# Side-chain requirements of a minibinder against a RelE/ParE family toxin

A phenylalanine on a β-strand offers an aromatic surface within a site otherwise rich in arginine and lysine. It belongs to the target, a RelE/ParE family toxin of a type II toxin-antitoxin system from unclassified Candidatus Bathyarchaeota.

Target sequence: MNRKYRIEFTPRFRRRFKALSRDVQVRILRKVKLLQDDPYLGKPLRGEWRGIYSLRIGNFRVLYQLKDDCVFLLTVAHRKRIYQRQS

Starting minibinder, 93 residues: SKKYKKLKKKIIKLIYKYYPHAILNGIEEEVKKILKTEEEYEDALEILKKIKKKYEKKYKKSKGKEKEKYKKLIELVQIIITVVQIAYENFLN

Here is the predicted structure of the unmutated complex.
């Protein structure tokens, strides 16, 4: 009754999430579930990232997009790598 | 045991309910409905680990569409394991 937004896992997010340690996976999902009630909890990004939000979990970032009643988890990575174009 | 086999059936049903589109809210609701005791949480984690290993073996042996199916199933099972772990920690509090 109180949950408003569905949280969906994109293929890229799922792949990167699986590669993280168990402890980090738990910390990420605990924070991500808060988006069910408040999808604006993350920081809105600007410029080429417009329309995307960034949720902070310690040194990790989850990028997500809000569409209709759905939060699409786009990717997850360490803060030093999340905004890199080239690796 | 009879309880263990029934729990395994419920977990497999949960996996295929959310394949291929994992929705966190739905998975959380099903986990709370299925798992009521400490033993059930512990058994579920064991079952999920065994299922993940089985899907990993099938993934290695498969090609094409079947391989993509098991790839997605493995990723879903990892999400479910994490949801169960969080729910178990909350249960113990």
């Amino acid at each position: 009754m109180n949950r408003k937004y569905r949280i969906e896992f994109t293929p890229r997010f799922r792949r990167r999430f699986k590669a993280l340690s168990r402890d980090v996976q738990v910390r990420i999902l605990r924070k991500v579930k808060l988006l069910q009630d408040d999808p604006y909890l993350g920081k809105p990004l600007r410029g080429e990232w417009r329309g995307i939000y960034s949720l902070r979990i310690g040194n990790f970032r989850v990028l997500y997009q809000l569409k209709d009643d759905c939060v699409f988890l786009l990717t997850v990575a360490h803060r030093k790598r999340i905004y890199q174009r080239q690796s | 045991s009879k309880k263990y086999k029934k729990l395994k059936k419920k977990i497999i049903k949960l996996i295929y309910k959310y394949y291929p589109h994992a929705i966190l809210n739905g998975i959380e609701e099903e986990v709370k409905k299925i798992l009521k005791t400490e033993e059930e949480y512990e058994d579920a984690l064991e079952i999920l680990k065994k299922i993940k290993k089985k899907y990993e073996k099938k993934y290695k042996k498969s090609k094409g569409k079947e391989k993509e199916k098991y790839k997605k199933l493995i990723e879903l099972v990892q999400i479910i394991i994490t949801v169960v772990q969080i729910a178990y920690e909350n249960f113990l509090n």

That phenylalanine, target Phe9, meets two parts of the binder. A loop and helix 2 lie along its strand, while helix 4 covers the neighbouring target helices. All structures and binding effects described here come from a structure prediction model, and none from experiment. Each mutant is made from and compared with the baseline, the best design up to that point.

## Glu28 to Asp

Shortening Glu28 to Asp in binder helix 2 is predicted to be severely damaging. The glutamate forms a salt bridge with target Lys33 and a hydrogen bond with target Gln36, whereas the mutant cannot be placed reliably. Since the charge is preserved, lost reach is a plausible cause.

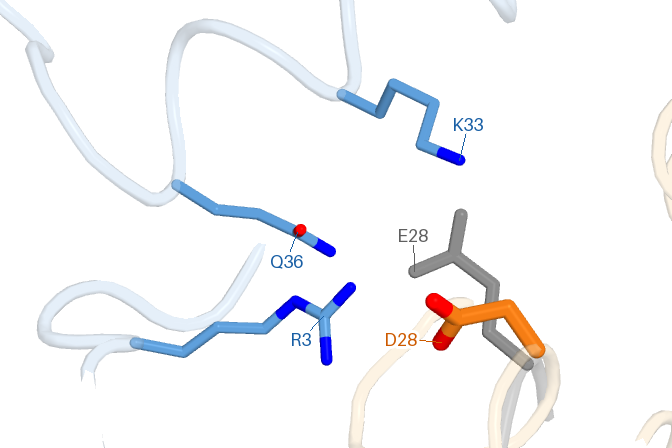
Glu28 to Asp overlaid on the baseline pose, with the old side chain in gray, the new one in orange and target Arg3, Lys33 and Gln36 in blue. Throughout, dashed lines are the polar contacts of just the one model drawn; some don't hold up in repeat predictions, and the text doesn't count them.

## Gln78 to Val

Predicted binding is much weaker when Gln78 in helix 4 becomes Val. Glutamine rests against target Lys18 and hydrogen-bonds to target Gln25. The mutant's binding mode is uncertain, but valine cannot make that bond, and its β-branched shape is generally less suited to a helix.

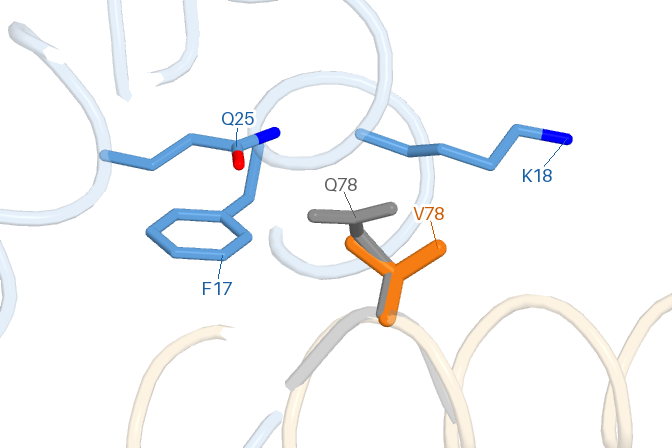
Gln78 to Val overlaid on the baseline pose, with target Phe17, Lys18 and Gln25.

## Ala22 to Gly

The loop mutation Ala22 to Gly is expected to reduce affinity. Alanine lies against target Phe9, and without it no dependable complex emerges. Both the missing methyl group and a more flexible loop may contribute.

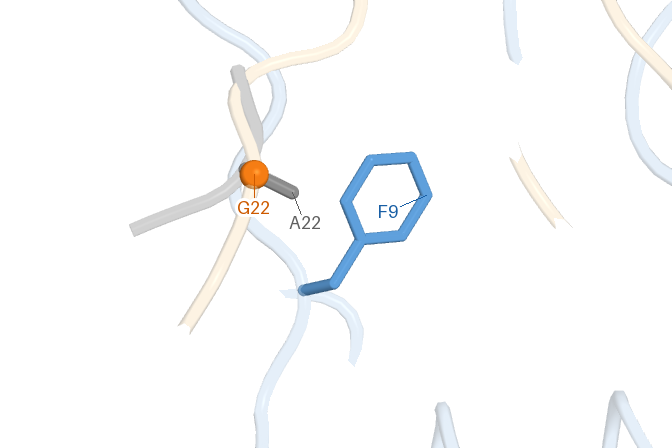
Ala22 to Gly beside target Phe9.

## Lys71 to Gln

Changing Lys71 to Gln in helix 4 is predicted to be advantageous, and this mutant becomes the baseline. Lysine has no consistent partner, while glutamine grazes target Arg15. Elsewhere, the backbone of binder Pro20 gains a hydrogen bond to target Arg14. Removing a positive charge near these arginines probably matters more than the glutamine's slight contact.

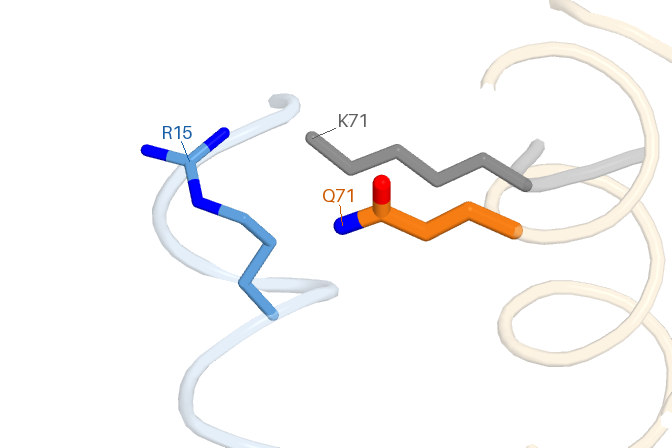
Lys71 to Gln beside target Arg15.

## Asn25 to Lys

The helix 2 mutant Asn25 to Lys is far inferior by the score. Asparagine hydrogen-bonds to the backbone of target Tyr5 and Ile7 and leans on target Gln36. With lysine the model finds no convincing arrangement, perhaps because a long, positive side chain fits poorly against the strand of a basic protein.

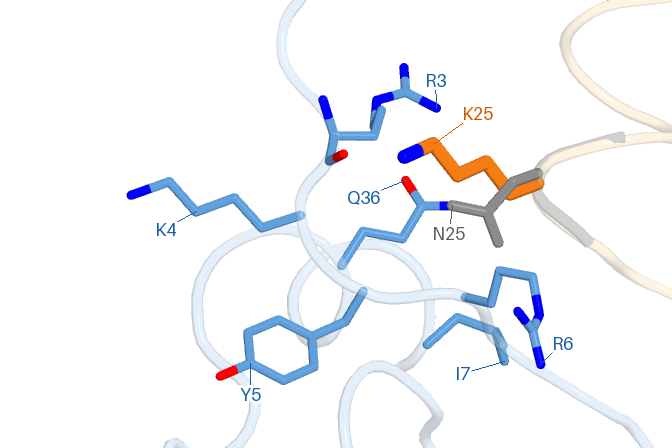
Asn25 to Lys overlaid on the baseline pose, with target Arg3 through Ile7 and Gln36.

## Lys49 to Glu

Mutating Lys49 to Glu in helix 3 is expected to enhance affinity, and the change is carried forward. The lysine holds a positive charge close to target Arg22, and glutamate forms a salt bridge with that same residue. The gain most likely comes from turning repulsion into attraction. Binder Ile74 and Gln78 also gain contacts with target Lys18 and Arg22, respectively, although binder Lys52 now brings its own positive charge near that arginine.

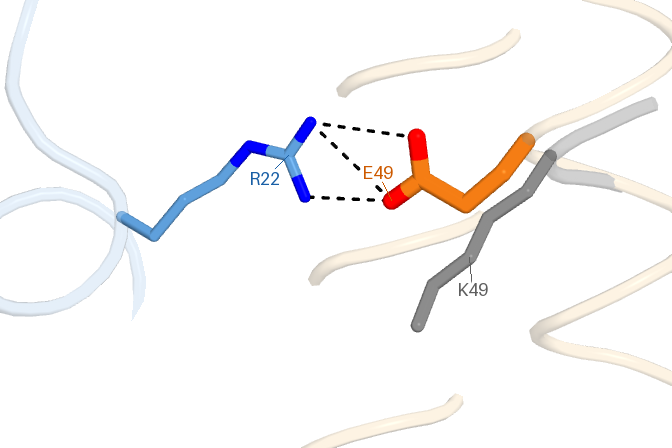
Lys49 to Glu beside target Arg22.

## Leu24 to Met

Leu24 to Met, in helix 2, is predicted to be tolerated, leaving the baseline unchanged. Both residues pair their backbone with target Ile7 and nestle among target Ile7, Phe9 and Lys33. Methionine also reaches target Leu29 without evident benefit, which suggests that leucine already fills this hydrophobic site adequately.

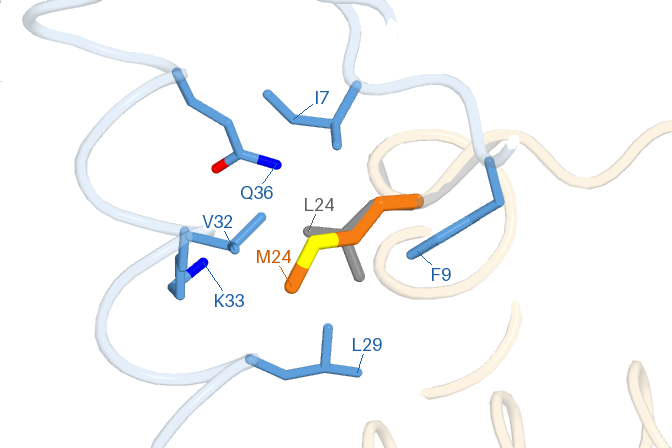
Leu24 to Met among target Ile7, Phe9, Leu29, Val32, Lys33 and Gln36.

## Gln78 to Lys

Replacing Gln78 with Lys is expected to reduce affinity sharply. In the baseline, glutamine sits among target Lys18, Arg22 and Gln25 and hydrogen-bonds to the last. The mutant has no trustworthy pose, but lysine would presumably be repelled by the two basic neighbours.

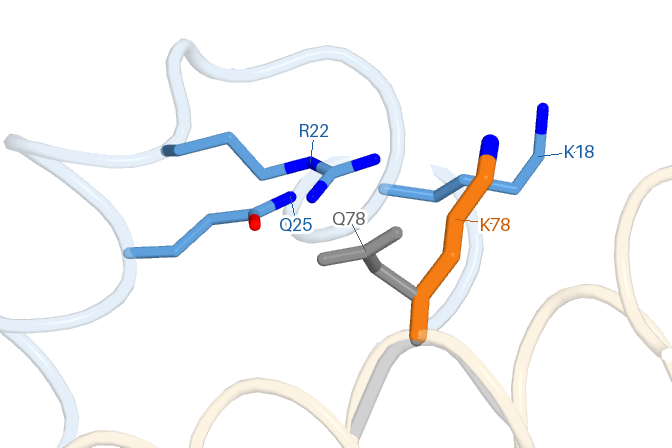
Gln78 to Lys overlaid on the baseline pose, with target Lys18, Arg22 and Gln25.

## Ile81 to Met

With Ile81 to Met in helix 4, predicted binding is weaker. Either side chain only brushes target Arg22, so the direct contacts do not explain the result. Binder Gln78 loses its contact with that arginine, which may point to an indirect effect.

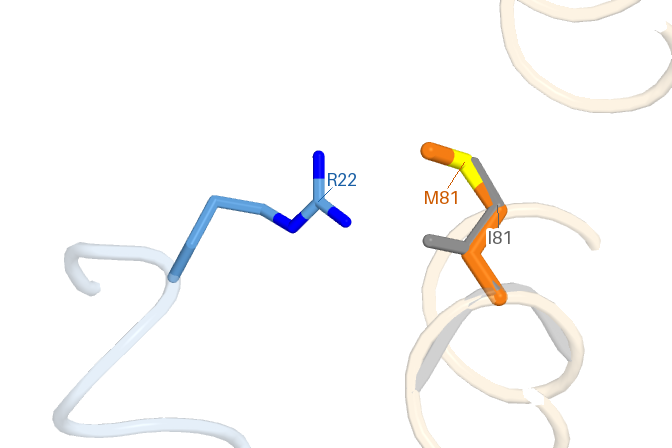
Ile81 to Met beside target Arg22.

## Ile86 to Tyr

Ile86 to Tyr, late in helix 4, is predicted to be highly damaging. Isoleucine fits against target Leu29 and Arg30, while the mutant's placement is unresolved. The aromatic ring may be too bulky for the space between the two helices.

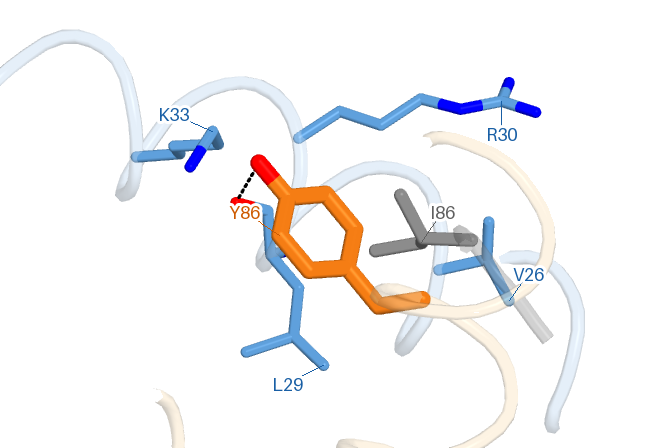
Ile86 to Tyr with target Val26, Leu29, Arg30 and Lys33.

## Lys72 to Asp and Glu75 to Asp

The helix 4 mutant combining Lys72 to Asp and Glu75 to Asp is superior by the score and becomes the baseline. Position 72 has no lasting target contact in either form. Asp75 stays against target Arg14 and Arg15, gives up target Lys18 and gains a salt bridge with Arg15. Binder Ala22, Gln71 and Ile86 also settle against target Arg14, Arg15 and Val26, respectively. Both the salt bridge and the more negative surface could help, and the two mutations cannot be credited separately.

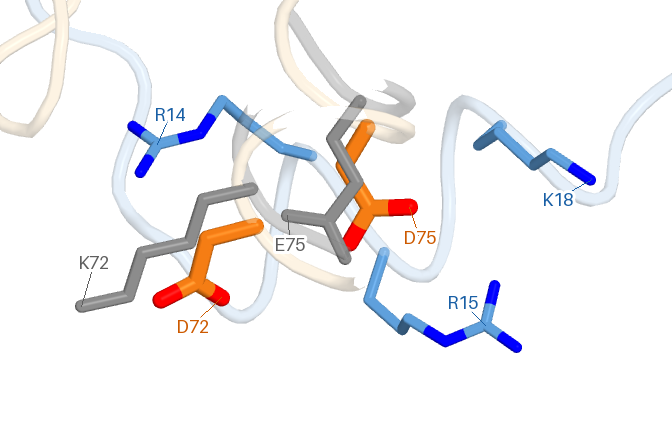
Lys72 to Asp and Glu75 to Asp with target Arg14, Arg15 and Lys18.

## Ile86 to Val

Predicted binding is essentially unchanged by Ile86 to Val, and the baseline keeps isoleucine. Valine preserves the contacts with target Val26, Leu29 and Arg30, and binder Asn90 gains a hydrogen bond to that arginine. Together with the tyrosine mutant, this suggests a preference for compact aliphatic residues.

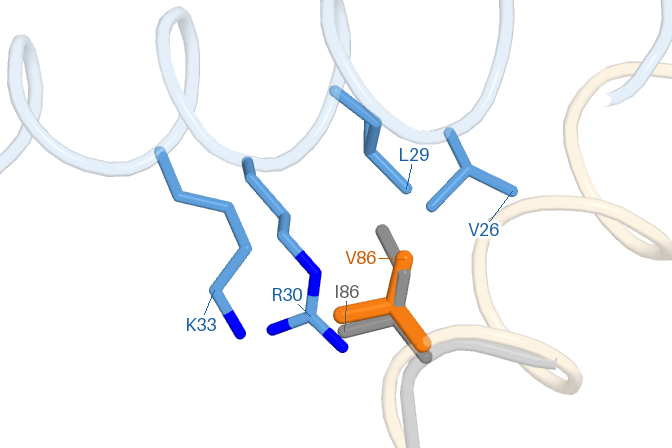
Ile86 to Val with target Val26, Leu29, Arg30 and Lys33.

## Asp75 to Tyr and Glu89 to Asp

Together, Asp75 to Tyr and Glu89 to Asp in helix 4 are expected to reduce affinity greatly. Tyrosine lies across target Arg14, Arg15 and Lys18 but cannot form the salt bridge with Arg15, and binder Ala22 and Gln71 lose their packing against these arginines. Asp89 retains the salt bridge with target Arg30. The contact changes thus centre on position 75, although neither mutation is tested alone.

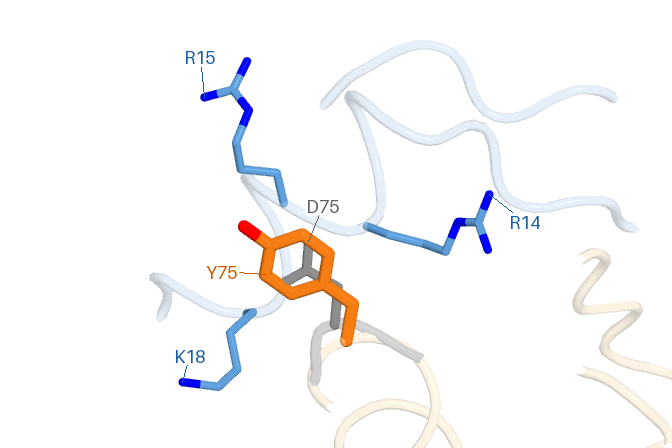
Asp75 to Tyr with target Arg14, Arg15 and Lys18.

## Val83 to Leu

Val83 to Leu in helix 4 is level with the baseline by the score and is not retained. Both side chains touch target Leu29, so the site appears to have room for either. Among several shifts elsewhere, binder Glu28 loses its hydrogen bond to target Gln36 and gains packing against target Lys33.

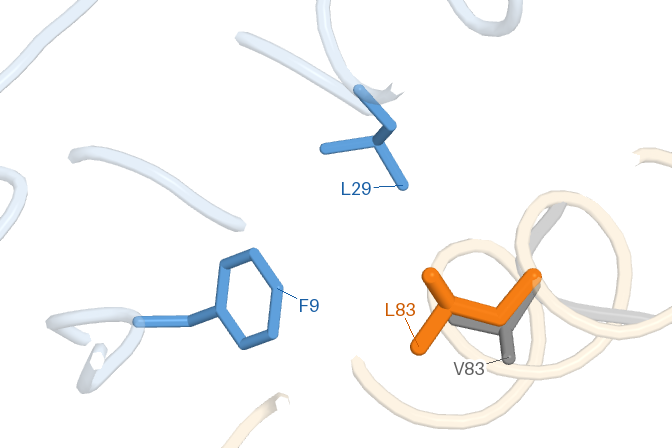
Val83 to Leu with target Phe9 and Leu29.

## Leu24 to Arg

Predicted binding is far weaker with Leu24 to Arg. Leucine occupies the patch formed by target Ile7, Phe9 and Lys33, and the mutant yields no reliable complex. Unlike methionine, arginine would bring a charge into largely nonpolar surroundings next to a lysine, which probably accounts for the difference.

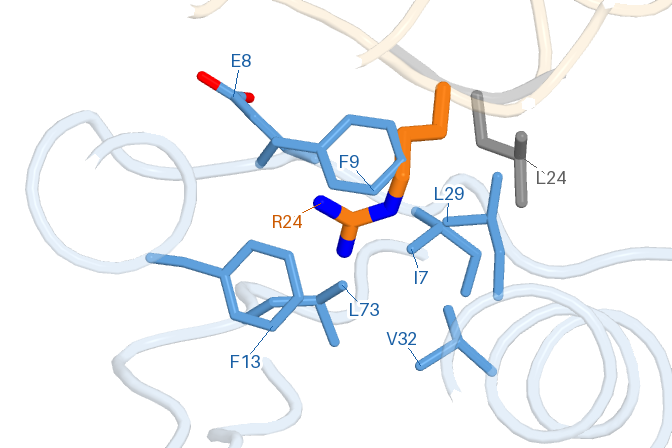
Leu24 to Arg overlaid on the baseline pose, with target residues including Ile7, Phe9, Phe13, Leu29 and Val32.

## Pro20 to Lys

In the binder loop, Pro20 to Lys is predicted to be tolerated, and the baseline stands. Proline's backbone hydrogen bond to target Arg14 gives way to a glancing contact. The backbone of binder Tyr19 bonds to the arginine instead, which may compensate.

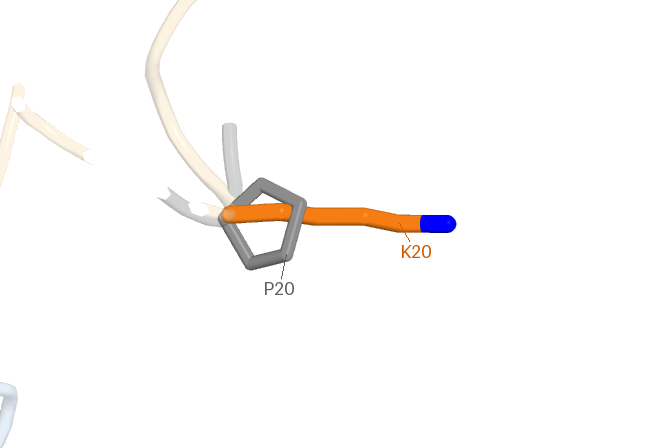
Pro20 to Lys, with no target residue near enough to be drawn.

## Asn25 to Asp

Asn25 to Asp is expected to leave affinity about the same and is not adopted. The hydrogen bonds to the backbone of target Tyr5 and Ile7 disappear, leaving faint contacts with target Arg6, Ile7 and Gln36. Binder His21 gains a hydrogen bond to target Glu8, while binder Glu28 loses its bond to target Gln36. The asparagine's bonds therefore seem dispensable, and the earlier lysine result more likely reflects size or charge.

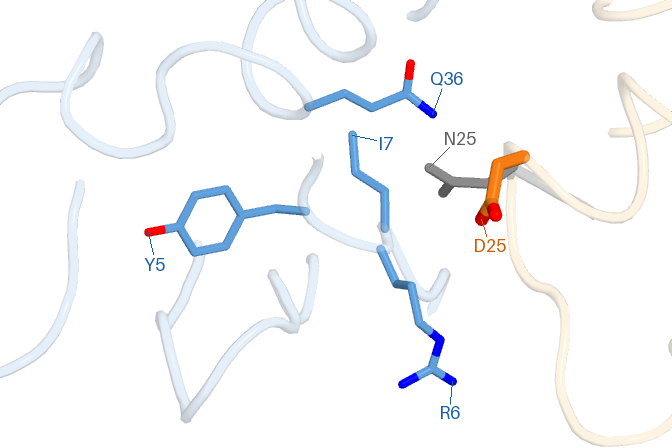
Asn25 to Asp with target Tyr5, Arg6, Ile7 and Gln36.

## Gln71 to Asp and Thr82 to Ile

Pairing Gln71 to Asp with Thr82 to Ile in helix 4 is predicted to be strongly damaging. Position 71 leaves target Arg15 for a salt bridge with target Lys18, which binder Asp75 also engages. Ile82 keeps threonine's contacts with target Phe17, Gln25, Val26 and Leu29 and adds target Arg22, which binder Gln78 no longer touches. These mostly favorable-looking contacts do not explain the loss. Crowding at position 82 is possible, but either mutation could be responsible.

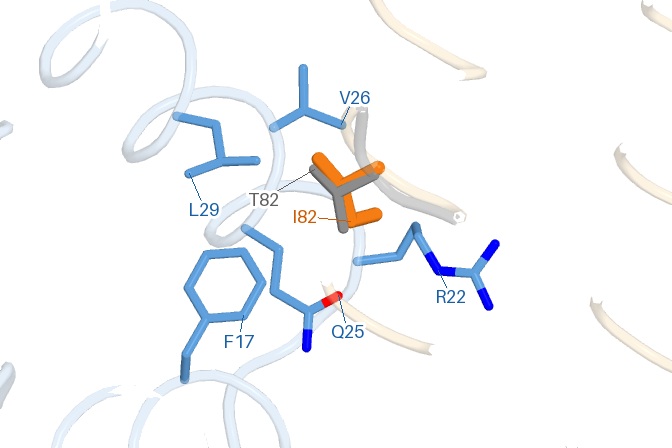
Thr82 to Ile with target Phe17, Arg22, Gln25, Val26 and Leu29.

## Glu28 to Phe and Gln78 to Arg

The mutant carrying Glu28 to Phe and Gln78 to Arg is far inferior by the score. Phenylalanine rests on target Lys33 but forfeits the salt bridge to it and the hydrogen bond to target Gln36. Arginine keeps the hydrogen bond to target Gln25 and reaches target Phe17, yet places its charge near target Arg22. Both mutations plausibly worsen the charge match, in unknown proportions.

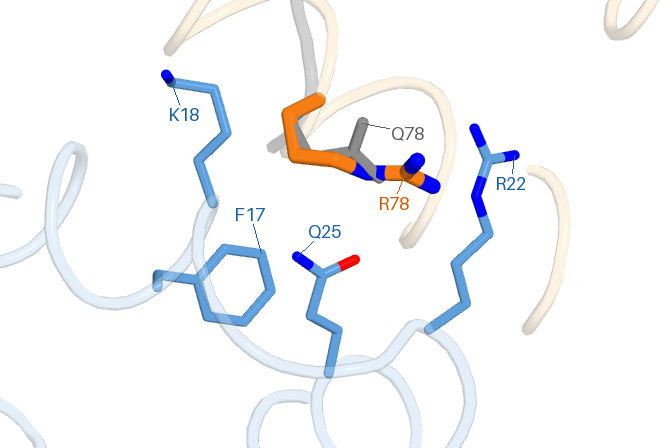
Gln78 to Arg with target Phe17, Lys18, Arg22 and Gln25.

## What the target wants from a binder

The best design overall carries Lys49 to Glu, Lys71 to Gln, Lys72 to Asp and Glu75 to Asp. Its predicted binding is much stronger than that of the starting design, and its interface is modelled with confidence.

Final sequence: SKKYKKLKKKIIKLIYKYYPHAILNGIEEEVKKILKTEEEYEDALEILEKIKKKYEKKYKKSKGKEKEKYQDLIDLVQIIITVVQIAYENFLN

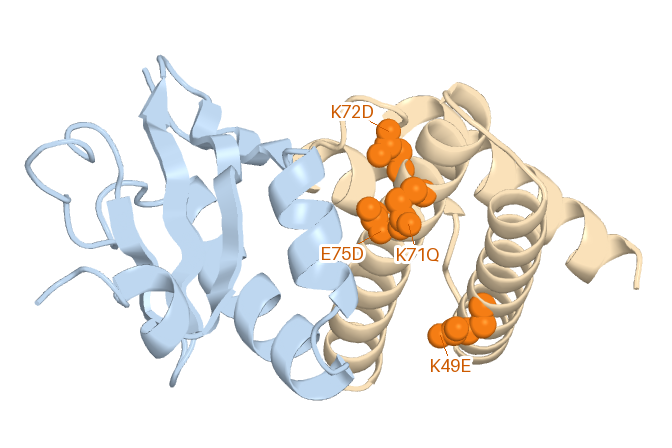
The final complex, with the target in pale blue, the binder in pale orange and side chains that differ from the start as orange spheres.

The predictions favor a closely fitted, mostly nonpolar centre. Binder Ala22 and a flexible hydrophobic residue at 24, Leu or Met, cover target Phe9 while their backbones pair with its strand. On helix 4, Ile79, Thr82, Val or Leu at 83, and Ile or Val at 86 cover the surface around target Phe17, Val26 and Leu29.

Around this centre, they favor acidic or neutral polar binder residues. These are Asn or Asp at 25, Glu28 facing target Lys33, Glu49 facing target Arg22, and Gln78 bonded to target Gln25. Near target Arg15, the preferred combination is Gln71 with Asp at 72 and 75, while binder Glu89 pairs with target Arg30 further along the same helix.

The predictions argue against positive charge at binder positions 24, 25, 49, 71 and 78, against shorter side chains at 22, 28 and 78, and against Met at 81 or a bulky ring at 86. Extra contacts alone do not ensure stronger predicted binding, as this basic surface appears to need complementary charge on side chains of suitable length and shape.